How the surface of a bacterial thioredoxin responds to changes in a nanobody

What is the target? It is thioredoxin from Bacillales, a small protein that reduces disulfide bonds in other proteins; the sequence shown may be one domain of a longer chain.

Target sequence: MAIVHVTDQTFETEVEKQEGTVLVDFWATWCGPCKMLSPVLDDFESEFGDQLKVAKINVDDNLQTTGNFAVMGVPTLILFQDGVAIDQVSGYRSKDQIKAWIDSQTK

What is the binder? It is a nanobody, a single antibody domain that reaches its target mainly through three loops, CDR1, CDR2 and CDR3. Residues in both proteins are numbered sequentially along the chain shown.

Starting binder sequence: QVQLVESGGGLVQPGRSLRLSCAASGYDLSRYILAWYRQAPGKQRELVASISRSGFPEYADSVKGRFTISRDNGKNTVYLQMNSLKPEDTAVYYCNVVGSPYWGQGTQVTVSS

Predicted starting complex, target first:
Amino acid sequence: MAIVHVTDQTFETEVEKQEGTVLVDFWATWCGPCKMLSPVLDDFESEFGDQLKVAKINVDDNLQTTGNFAVMGVPTLILFQDGVAIDQVSGYRSKDQIKAWIDSQTK
Amino acid sequence: QVQLVESGGGLVQPGRSLRLSCAASGYDLSRYILAWYRQAPGKQRELVASISRSGFPEYADSVKGRFTISRDNGKNTVYLQMNSLKPEDTAVYYCNVVGSPYWGQGTQVTVSS
């Protein structure tokens, strides 16, 4: 599987109507820590993508979704389970930190 | 059936404080990301603060340092402590579960000298 780039128009289908776990990265092009996180998410998806879906959404191009999910800074990772946002963290995270966080929320 | 009831609003002078509360019925708030929004007359509803399930808060720039969001999962309640209030904070304040289309009536906050 590959990281899915979603928009205001596709977010419902790709995230909210998906069963299982979806990790969503809210990012922006001007955001330095987002640039550091991008390769971490690529590596994370390559290892765990058969267990969960990884999606990314640009906050400057997708204001409706960014507002609907109370995203006020980037990067923000939001964890969805069966279409419901169950937790979020802001700022850079390593692959191991992301995995540990997801495991603590989903078991 | 989910209901959200905001309370604690009122008319106050600039520089004063208010504490807003939001209680839920039919709903376990501890499972969700919670937020406070506000809407001034003729304006779009805007996000004020959010708090994750694990308790990490985030704030709009306009309220940083003055407002504090908190949650008490034991009481199924989310709070907004508003200090150093300004006339610009005048609005109806709403709490909500992030991503939910269901809104309560809100609580009016008016800051006027």
């Amino acid at each position: 599987m590959a990281i899915v780039h979603v928009t205001d128009q596709t977010f419902e289908t790709e995230v909210e109507k998906q069963e299982g776990t979806v990790l969503v990265d809210f990012w922006a092009t001007w955001c330095g820590p987002c640039k550091m996180l991008s390769p971490v998410l690529d590596d994370f998806e390559s290892e765990f993508g058969d267990q969960l879906k990884v999606a990314k959404i640009n906050v400057d191009d997708n204001l409706q979704t960014t507002g609907n999910f109370a995203v006020m800074g980037v990067p923000t990772l939001i964890l969805f389970q069966d279409g419901v946002a169950i937790d979020q963290v802001s700022g850079y995270r390593s692959k191991d930190q992301i995995k540990a966080w997801i495991d603590s929320q989903t078991k | 059936q989910v209901q959200l009831v905001e309370s604690g609003g009122g008319l106050v002078q600039p520089g004063r404080s208010l504490r807003l509360s939001c209680a839920a019925s039919g709903y376990d708030l501890s499972r969700y990301i919670l937020a406070w929004y506000r809407q001034a007359p003729g304006k779009q509803r805007e996000l004020v603060a959010s708090i994750s399930r694990s308790g990490f808060p985030e704030y709009a720039d306009s309220v940083k340092g003055r407002f504090t969001i908190s949650r008490d999962n034991g009481k199924n309640t989310v709070y907004l402590q508003m200090n150093s209030l300004k006339p610009e904070d005048t609005a109806v304040y709403y709490c909500n579960v992030v991503g939910s289309p269901y809104w309560g009536q809100g609580t009016q906050v008016t800051v006027s000298s």

Where does the binder sit? It covers a mixed patch of the target: a stretch around Asn68, Phe69, Ala70 and Met72, a strand running from Val84 to Ser90, and Gln105 on a helix. In the starting design, the binder's Tyr32 and Ile33 (CDR1) pack against the strand, Arg53 and Glu58 (CDR2) hydrogen-bond to Gln105 and Ser90, and Leu47 (framework), Val98 and Gly99 (CDR3) meet the stretch from Asn68 to Met72. Structures and outcomes alike are computed, not tested at the bench. The starting design is the first template, and a mutant replaces it only if it is predicted to bind better.

Will S50D in CDR2 together with G99S in CDR3 let the binder engage the target more strongly? No, about as strongly, by prediction, so the template stays. The binder settles in a different pose. Ser50 only grazes the target's Ala70, Met72 and Gln88, whereas Asp50 forms a salt bridge with the target's Arg93. Gly99 gives up its backbone hydrogen bond with Asn68, and Ser99 packs against Met72 instead. Perhaps the new charge pairing offsets what is lost.

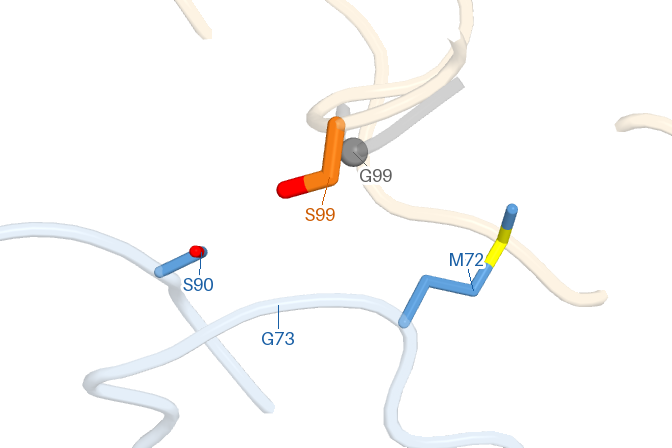
Close-up of G99S, with the old binder laid onto the new pose: old side chain gray, new one orange, and the target's Met72, Gly73 and Ser90 blue. Throughout, dashed lines are the polar contacts of just the one model drawn; the text follows the consensus of the predictions, so the two can differ.

If the binder carried E58N and G99A, would its binding to the target get stronger? No, it is predicted to weaken instead, and the template stays. Glu58 in CDR2 hydrogen-bonds to the target's Ser90, and Gly99 in CDR3 pairs backbone to backbone with Asn68. The prediction settles on no reliable placement for the mutant, so neither contact can be counted on. Asparagine is shorter than glutamate and may not reach Ser90 as well, but the two mutations cannot be separated.

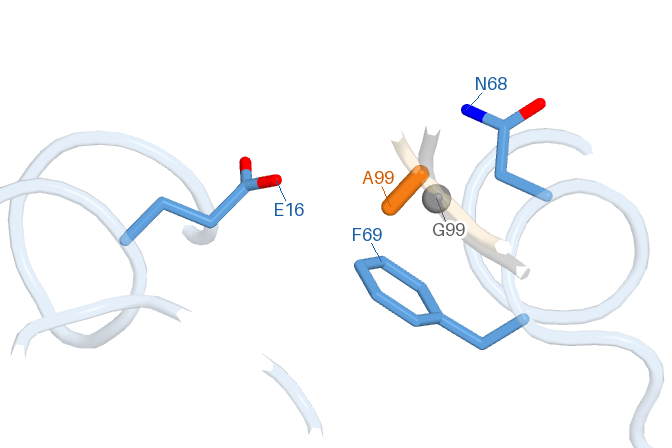
Close-up of G99A, with the mutant laid onto the earlier design's pose, showing the target's Glu16, Asn68 and Phe69.

Could you kindly advise me whether R53L with G99D weakens or strengthens the grip of this binder on the target? It weakens it, according to the model, and the template is kept. Arg53 in CDR2 packs against the target's Ile86 and hydrogen-bonds to Gln105, while Gly99 holds Asn68 through its backbone. No dependable pose emerges for the mutant. Leucine can still offer a greasy surface, but its side chain cannot hydrogen-bond, which may be part of the cost; G99D may contribute too.

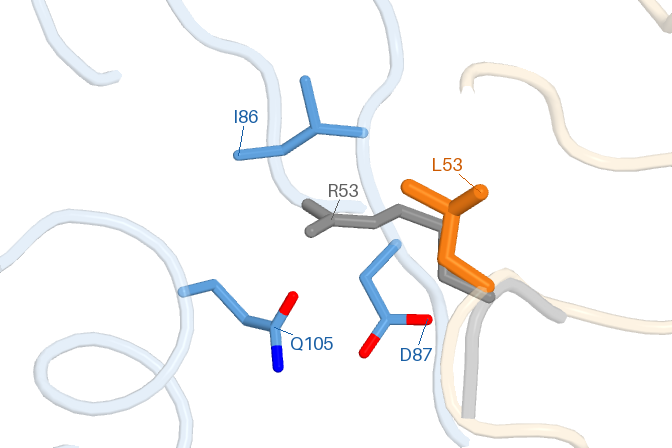
Close-up of R53L, showing the target's Ile86, Asp87 and Gln105.

Assume R31V and R53L were introduced. Is binding to the target predicted to drop? Yes, predicted to drop, so the template is unchanged. Arg31 in CDR1 lightly brushes the target's Ala85 and Ile86, and Arg53 makes the packing and hydrogen bond just described. Again the mutant has no pose to rely on. Both mutations remove a positive charge, and Leu53 cannot replace the hydrogen bond to Gln105, a plausible though unproven reason.

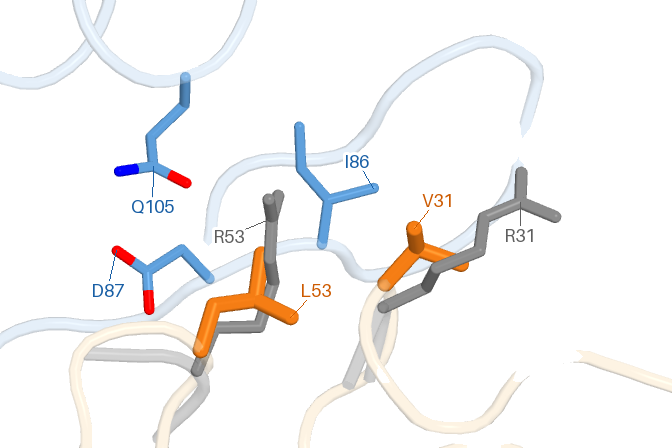
Close-up of R53L and R31V, showing the target's Ile86, Asp87 and Gln105.

I'd be much obliged if you could tell me whether A35F plus R53W improves the affinity of this binder for the target. No, predicted affinity drops, and the template stays. Ala35, at the end of CDR1, makes only slight contact with the target's Ala70, while Arg53 is well engaged with Ile86 and Gln105. The mutant's placement is uncertain. Both new side chains are large and aromatic, and their bulk may be hard to fit here, but the prediction does not show which one does the harm.

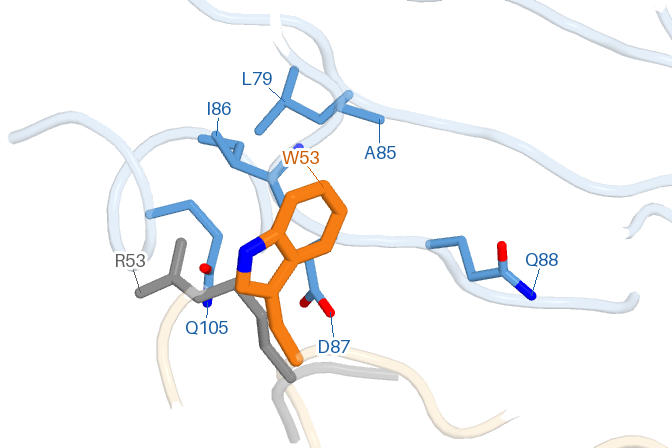
Close-up of R53W, with the mutant laid onto the earlier design's pose, showing the target's Leu79, Ala85, Ile86, Asp87, Gln88 and Gln105.

Does the pair E58D and G99A improve complementarity at the interface with the target? No, binding is predicted to worsen, and the template holds. Glu58 hydrogen-bonds to the target's Ser90, and Gly99 to the backbone of Asn68; neither contact can be placed with confidence in the mutant. Asp58 keeps the negative charge but is shorter, so reach may matter as well as charge. G99A came along too, so this remains a guess.

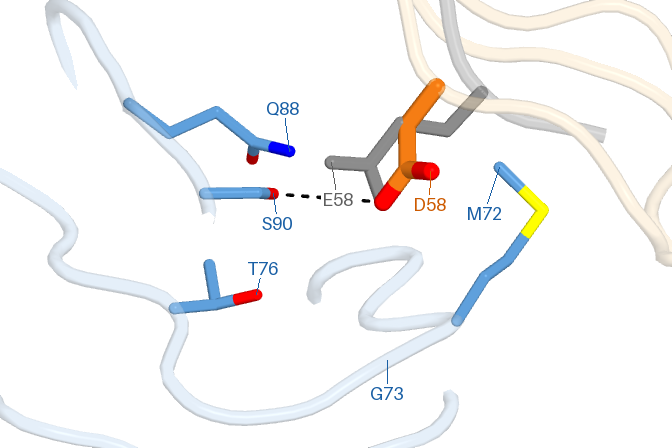
Close-up of E58D, showing the target's Met72, Gly73, Thr76, Gln88 and Ser90.

Will S52G and G55L, both in CDR2, let the binder engage the target more strongly? Yes, much more strongly, by prediction, and this mutant becomes the template. The mutated residues themselves do little: position 52 only skims the target's strand before and after, and position 55 has no lasting contact either way. The gains are in their neighbors. Ile33 now packs on Ile86, Ser50 hydrogen-bonds to Gln88, and Arg53 pairs backbone to backbone with Ile86. Perhaps the loop's altered shape lets these residues settle closer, though the two mutations were not separated.

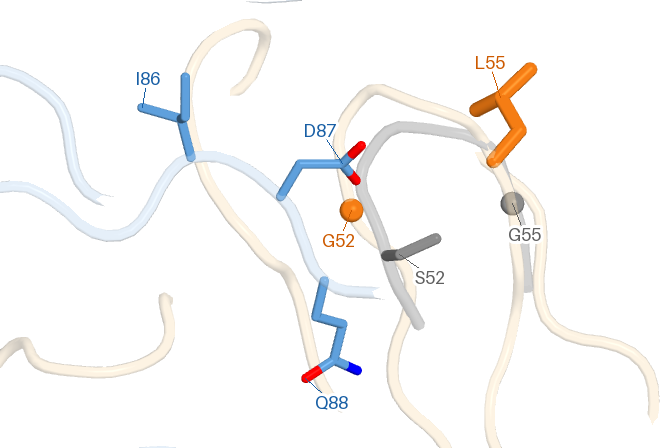
Close-up of S52G and G55L, showing the target's Ile86, Asp87 and Gln88.

If the binder carried Y32L and I33G, would its binding to the target get stronger? No, it is predicted to weaken sharply, and the template stays. In CDR1, Tyr32 packs on the target's Val84, and Ile33 packs along Ala85, Ile86, Asp87 and Gln88. The mutant has no trustworthy pose. Glycine has no side chain to pack with, and leucine lacks tyrosine's aromatic ring, so a loss of packing surface is the likely reason.

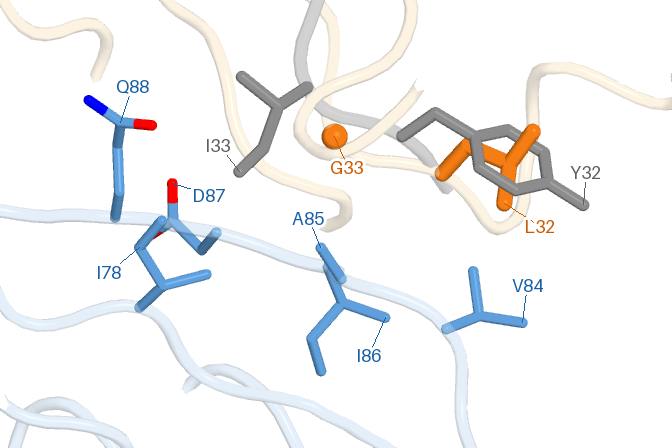
Close-up of I33G and Y32L, showing the target's Ile78, Val84, Ala85, Ile86, Asp87 and Gln88.

Could you kindly advise me whether R31A with G52K weakens or strengthens the grip of this binder on the target? It weakens it greatly, the model suggests, and the template remains. Arg31 touches the target's Gln81, Ala85 and Ile86 only lightly, as Gly52 does Ile86 and Asp87. Neither replacement can be placed reliably. Since Gly52 lies right beside the strand, a long lysine there may simply lack room, although R31A could share the blame.

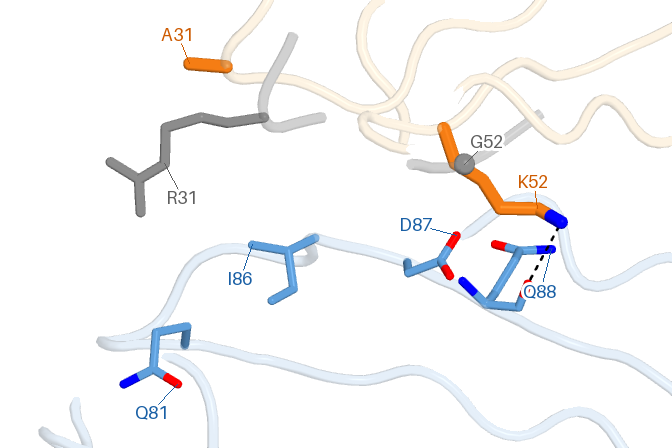
Close-up of G52K and R31A, showing the target's Gln81, Ile86, Asp87 and Gln88.

Assume I33L and S54Q were introduced. Is binding to the target predicted to drop? Yes, predicted to drop, so the template is kept. Leu33 gains a backbone hydrogen bond with the target's Ala85 and still packs on Ala85 and Gln88, but it no longer packs on Ile86 and Asp87. In CDR2, Ser54 hydrogen-bonds to Asp87 through both backbone and side chain; Gln54 merely grazes Asp87, Ser104 and Gln105. The lost hydrogen bonds and packing probably outweigh the one gained.

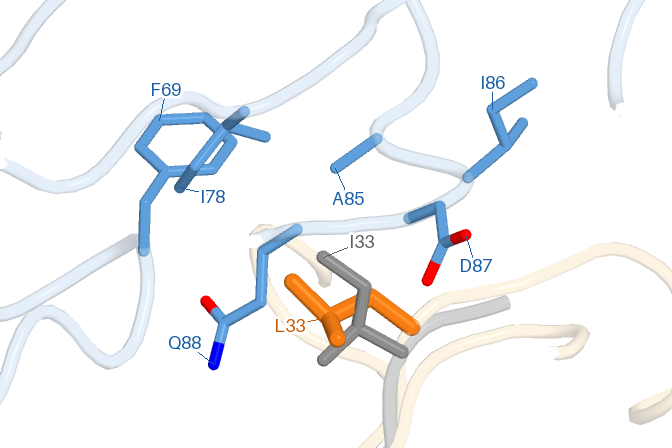
Close-up of I33L, showing the target's Phe69, Ile78, Ala85, Ile86, Asp87 and Gln88.

I'd be much obliged if you could tell me whether R53S plus Y59W improves the affinity of this binder for the target. No, predicted affinity drops, and the template stays. Ser53 keeps the backbone hydrogen bonds to the target's Ile86 and Asp87, and its side chain bonds to the backbone of Ile86 and to Gln105. What disappears is arginine's packing on Ile86, which a small serine can hardly supply. Position 59, also in CDR2, lightly touches Met72 as either tyrosine or tryptophan, so its contacts say little.

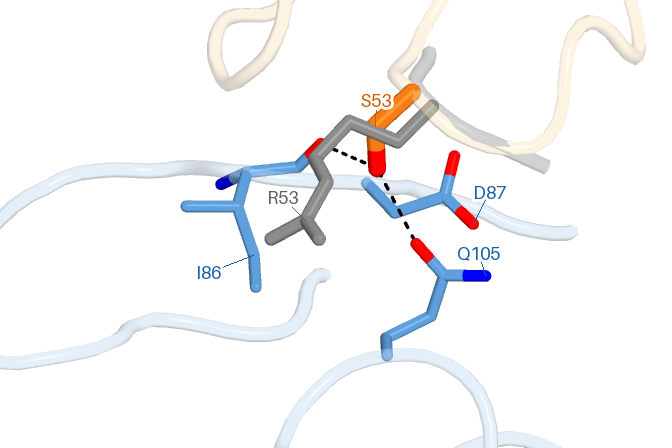
Close-up of R53S, showing the target's Ile86, Asp87 and Gln105.

Does the pair R31M and G52K improve complementarity at the interface with the target? No, binding is predicted to worsen greatly, and the template holds. Arg31 and Gly52 both make only light contact with the target's strand, yet the mutant finds no settled pose. Met31 is nearly as long as arginine but uncharged, and Lys52 puts a long, charged chain where there was none. Crowding at position 52 is again a reasonable suspicion, not a demonstrated cause.

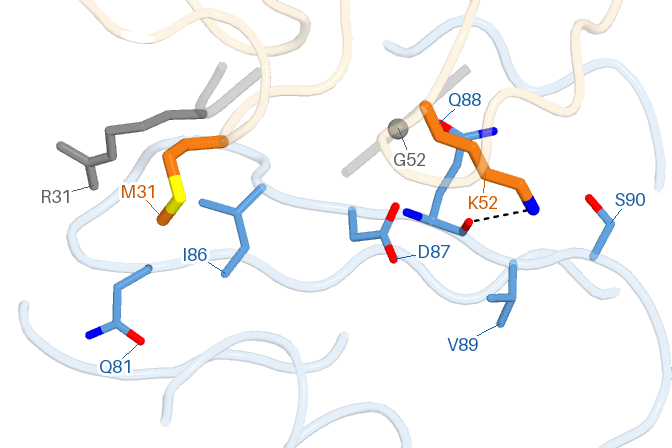
Close-up of G52K and R31M, showing the target's Gln81, Ile86, Asp87, Gln88, Val89 and Ser90.

Will I33S and S50L let the binder engage the target more strongly? No, less strongly, by prediction, and the template is retained. Ser33 hydrogen-bonds to the target's Ala85, Ile86 and Asp87 but loses isoleucine's packing along the strand. Leu50 packs on Met72 and Gln88 but loses serine's hydrogen bond to Gln88. In effect, a greasy residue becomes polar and a polar one greasy; this part of the target seems to suit the original arrangement better.

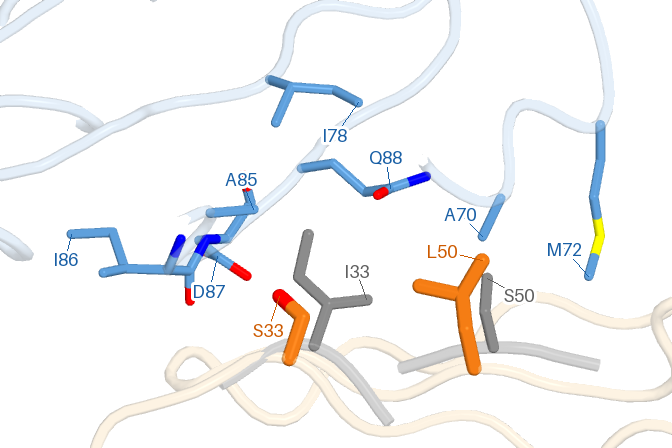
Close-up of I33S and S50L, showing the target's Ala70, Met72, Ile78, Ala85, Ile86, Asp87 and Gln88.

If the binder carried G52S and E58K, would its binding to the target get stronger? No, it is predicted to weaken severely, and the template stays. G52S restores the serine of the starting design, and E58K reverses the charge of a residue that hydrogen-bonds to the target's Ser90. No firm pose results. Serine at position 52 may undo the earlier gain, and lysine may not replace glutamate's contact; the pair does not reveal how much each matters.

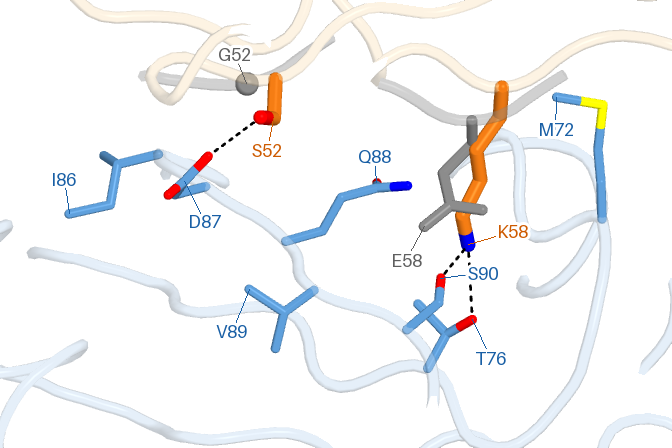
Close-up of E58K and G52S, showing the target's Met72, Thr76, Ile86, Asp87, Gln88, Val89 and Ser90.

Could you kindly advise me whether I33V with G52N weakens or strengthens the grip of this binder on the target? It weakens it greatly, in the model's estimate, and the template is kept. Ile33 packs along the target's Ala85 to Gln88, while Gly52 skims Ile86 and Asp87. The mutant cannot be placed with confidence. Valine is still greasy and only slightly smaller than isoleucine, so the larger Asn52 may well do more of the damage, though this is unproven.

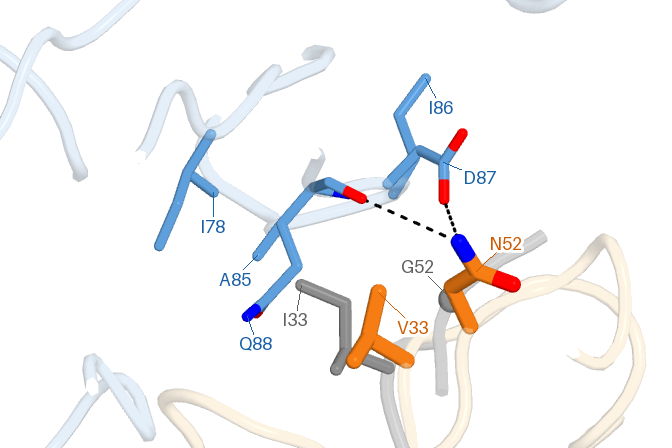
Close-up of I33V and G52N, showing the target's Ile78, Ala85, Ile86, Asp87 and Gln88.

Assume S54Y and V98H were introduced. Is binding to the target predicted to drop? Yes, predicted to drop steeply, so the template is unchanged. Ser54 hydrogen-bonds twice to the target's Asp87, and Val98 in CDR3 packs on Phe69 and Ala70. Neither contact survives in a reliable form. Histidine is more polar than valine and may suit that greasy spot poorly, while tyrosine is far bulkier than serine; either could be responsible.

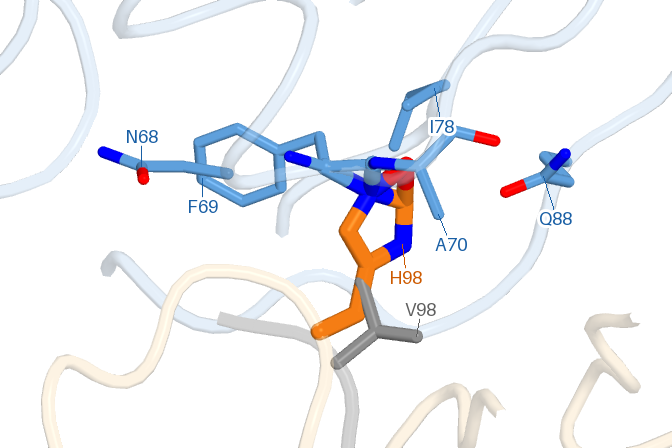
Close-up of V98H, showing the target's Asn68, Phe69, Ala70, Ile78 and Gln88.

I'd be much obliged if you could tell me whether G52W plus F56T improves the affinity of this binder for the target. No, predicted affinity drops sharply, and the template stays. Gly52 lies lightly against the target's Ile86 and Asp87, and Phe56, also in CDR2, has no lasting contact in the template. The mutant gives no dependable pose. Tryptophan is the largest side chain of all, so a clash with the nearby strand is a likely explanation, with F56T a possible contributor.

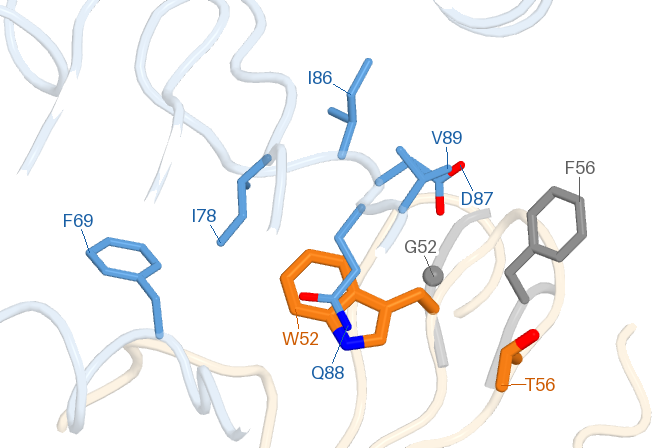
Close-up of G52W and F56T, showing the target's Phe69, Ile78, Ile86, Asp87, Gln88 and Val89.

Does the pair S54T and Y59Q improve complementarity at the interface with the target? No, binding is predicted to worsen, and the template holds. Thr54 keeps both hydrogen bonds to the target's Asp87 and even adds packing on Asp87 and Gln105. Position 59 grazes Met72 with either side chain. On these contacts alone the mutant should do no worse, so they do not explain the result.

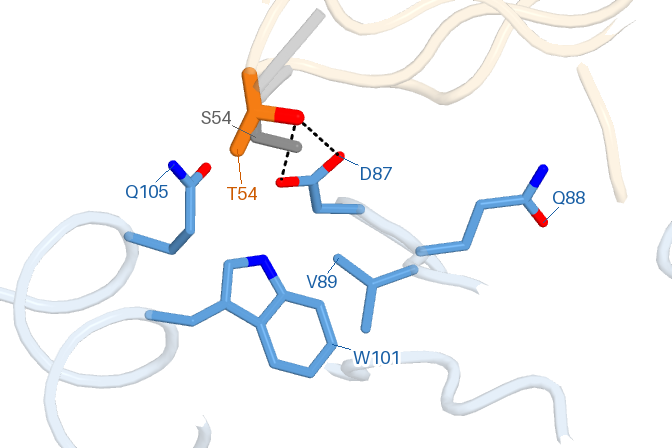
Close-up of S54T, showing the target's Asp87, Gln88, Val89, Trp101 and Gln105.

Will E58M in CDR2 and S100T in CDR3 let the binder engage the target more strongly? Yes, more strongly, by prediction, and this mutant becomes the template. Glu58 makes a hydrogen bond to the target's Ser90; Met58 gives that up and packs across Gln88, Val89 and Ser90. Position 100 has no lasting contact before or after. The broader greasy contact may account for the gain, but S100T was not tested separately.

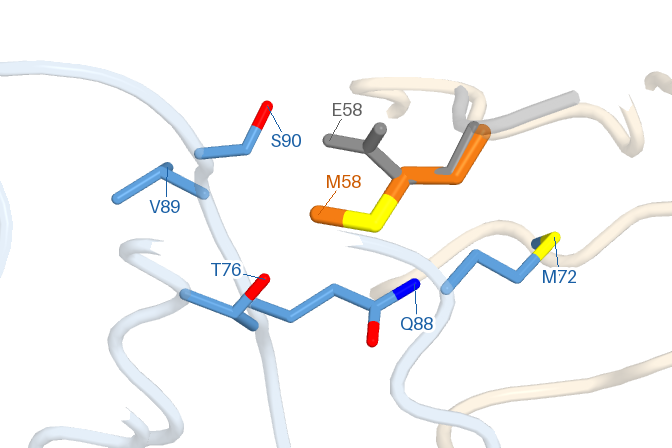
Close-up of E58M, showing the target's Met72, Thr76, Gln88, Val89 and Ser90.

Which design is the best overall? It is this last mutant, which carries S52G, G55L, E58M and S100T and is predicted to bind far better than the starting design.

Final binder sequence: QVQLVESGGGLVQPGRSLRLSCAASGYDLSRYILAWYRQAPGKQRELVASIGRSLFPMYADSVKGRFTISRDNGKNTVYLQMNSLKPEDTAVYYCNVVGTPYWGQGTQVTVSS

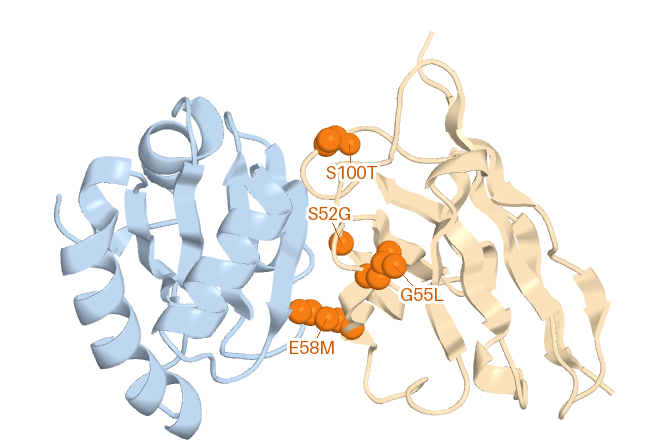
The whole final complex, with the target pale blue, the binder pale orange, and the side chains that differ from the start shown as orange spheres.

What, then, does this target want from a binder? The predictions favor a CDR2 that lies close along the strand from Ala85 to Ser90. Position 52 does best as glycine: lysine, serine, asparagine and tryptophan all fare far worse, though always alongside a second mutation. Position 53 wants arginine, which both packs on Ile86 and hydrogen-bonds to Gln105; leucine, tryptophan and serine all lose ground. Position 54 wants a small serine bonded to Asp87, and even threonine comes out worse in its pair. Position 58 favors a long, greasy methionine over glutamate, while the pairs with asparagine, aspartate or lysine all weaken binding.

And the rest of the interface? At position 33, isoleucine packs along the strand, and glycine, leucine, serine and valine all appear in weaker pairs. Tyr32 on Val84 and Val98 on Phe69 and Ala70 also look worth keeping, as greasy or aromatic contacts, though each was changed only once and with a partner. Leu47 packs on Ala70 and Met72 but was never varied. Ser50 suits Gln88 with its hydrogen bond. Position 99 is less clear: alanine and aspartate appear in weaker pairs, while serine, paired with S50D, holds level.

What is best avoided? The predictions advise against side chains at position 52, loss of arginine at 53 and bulk at 54. They also warn that keeping the hydrogen bonds is not enough, since mutants that keep them can still be predicted to bind less well.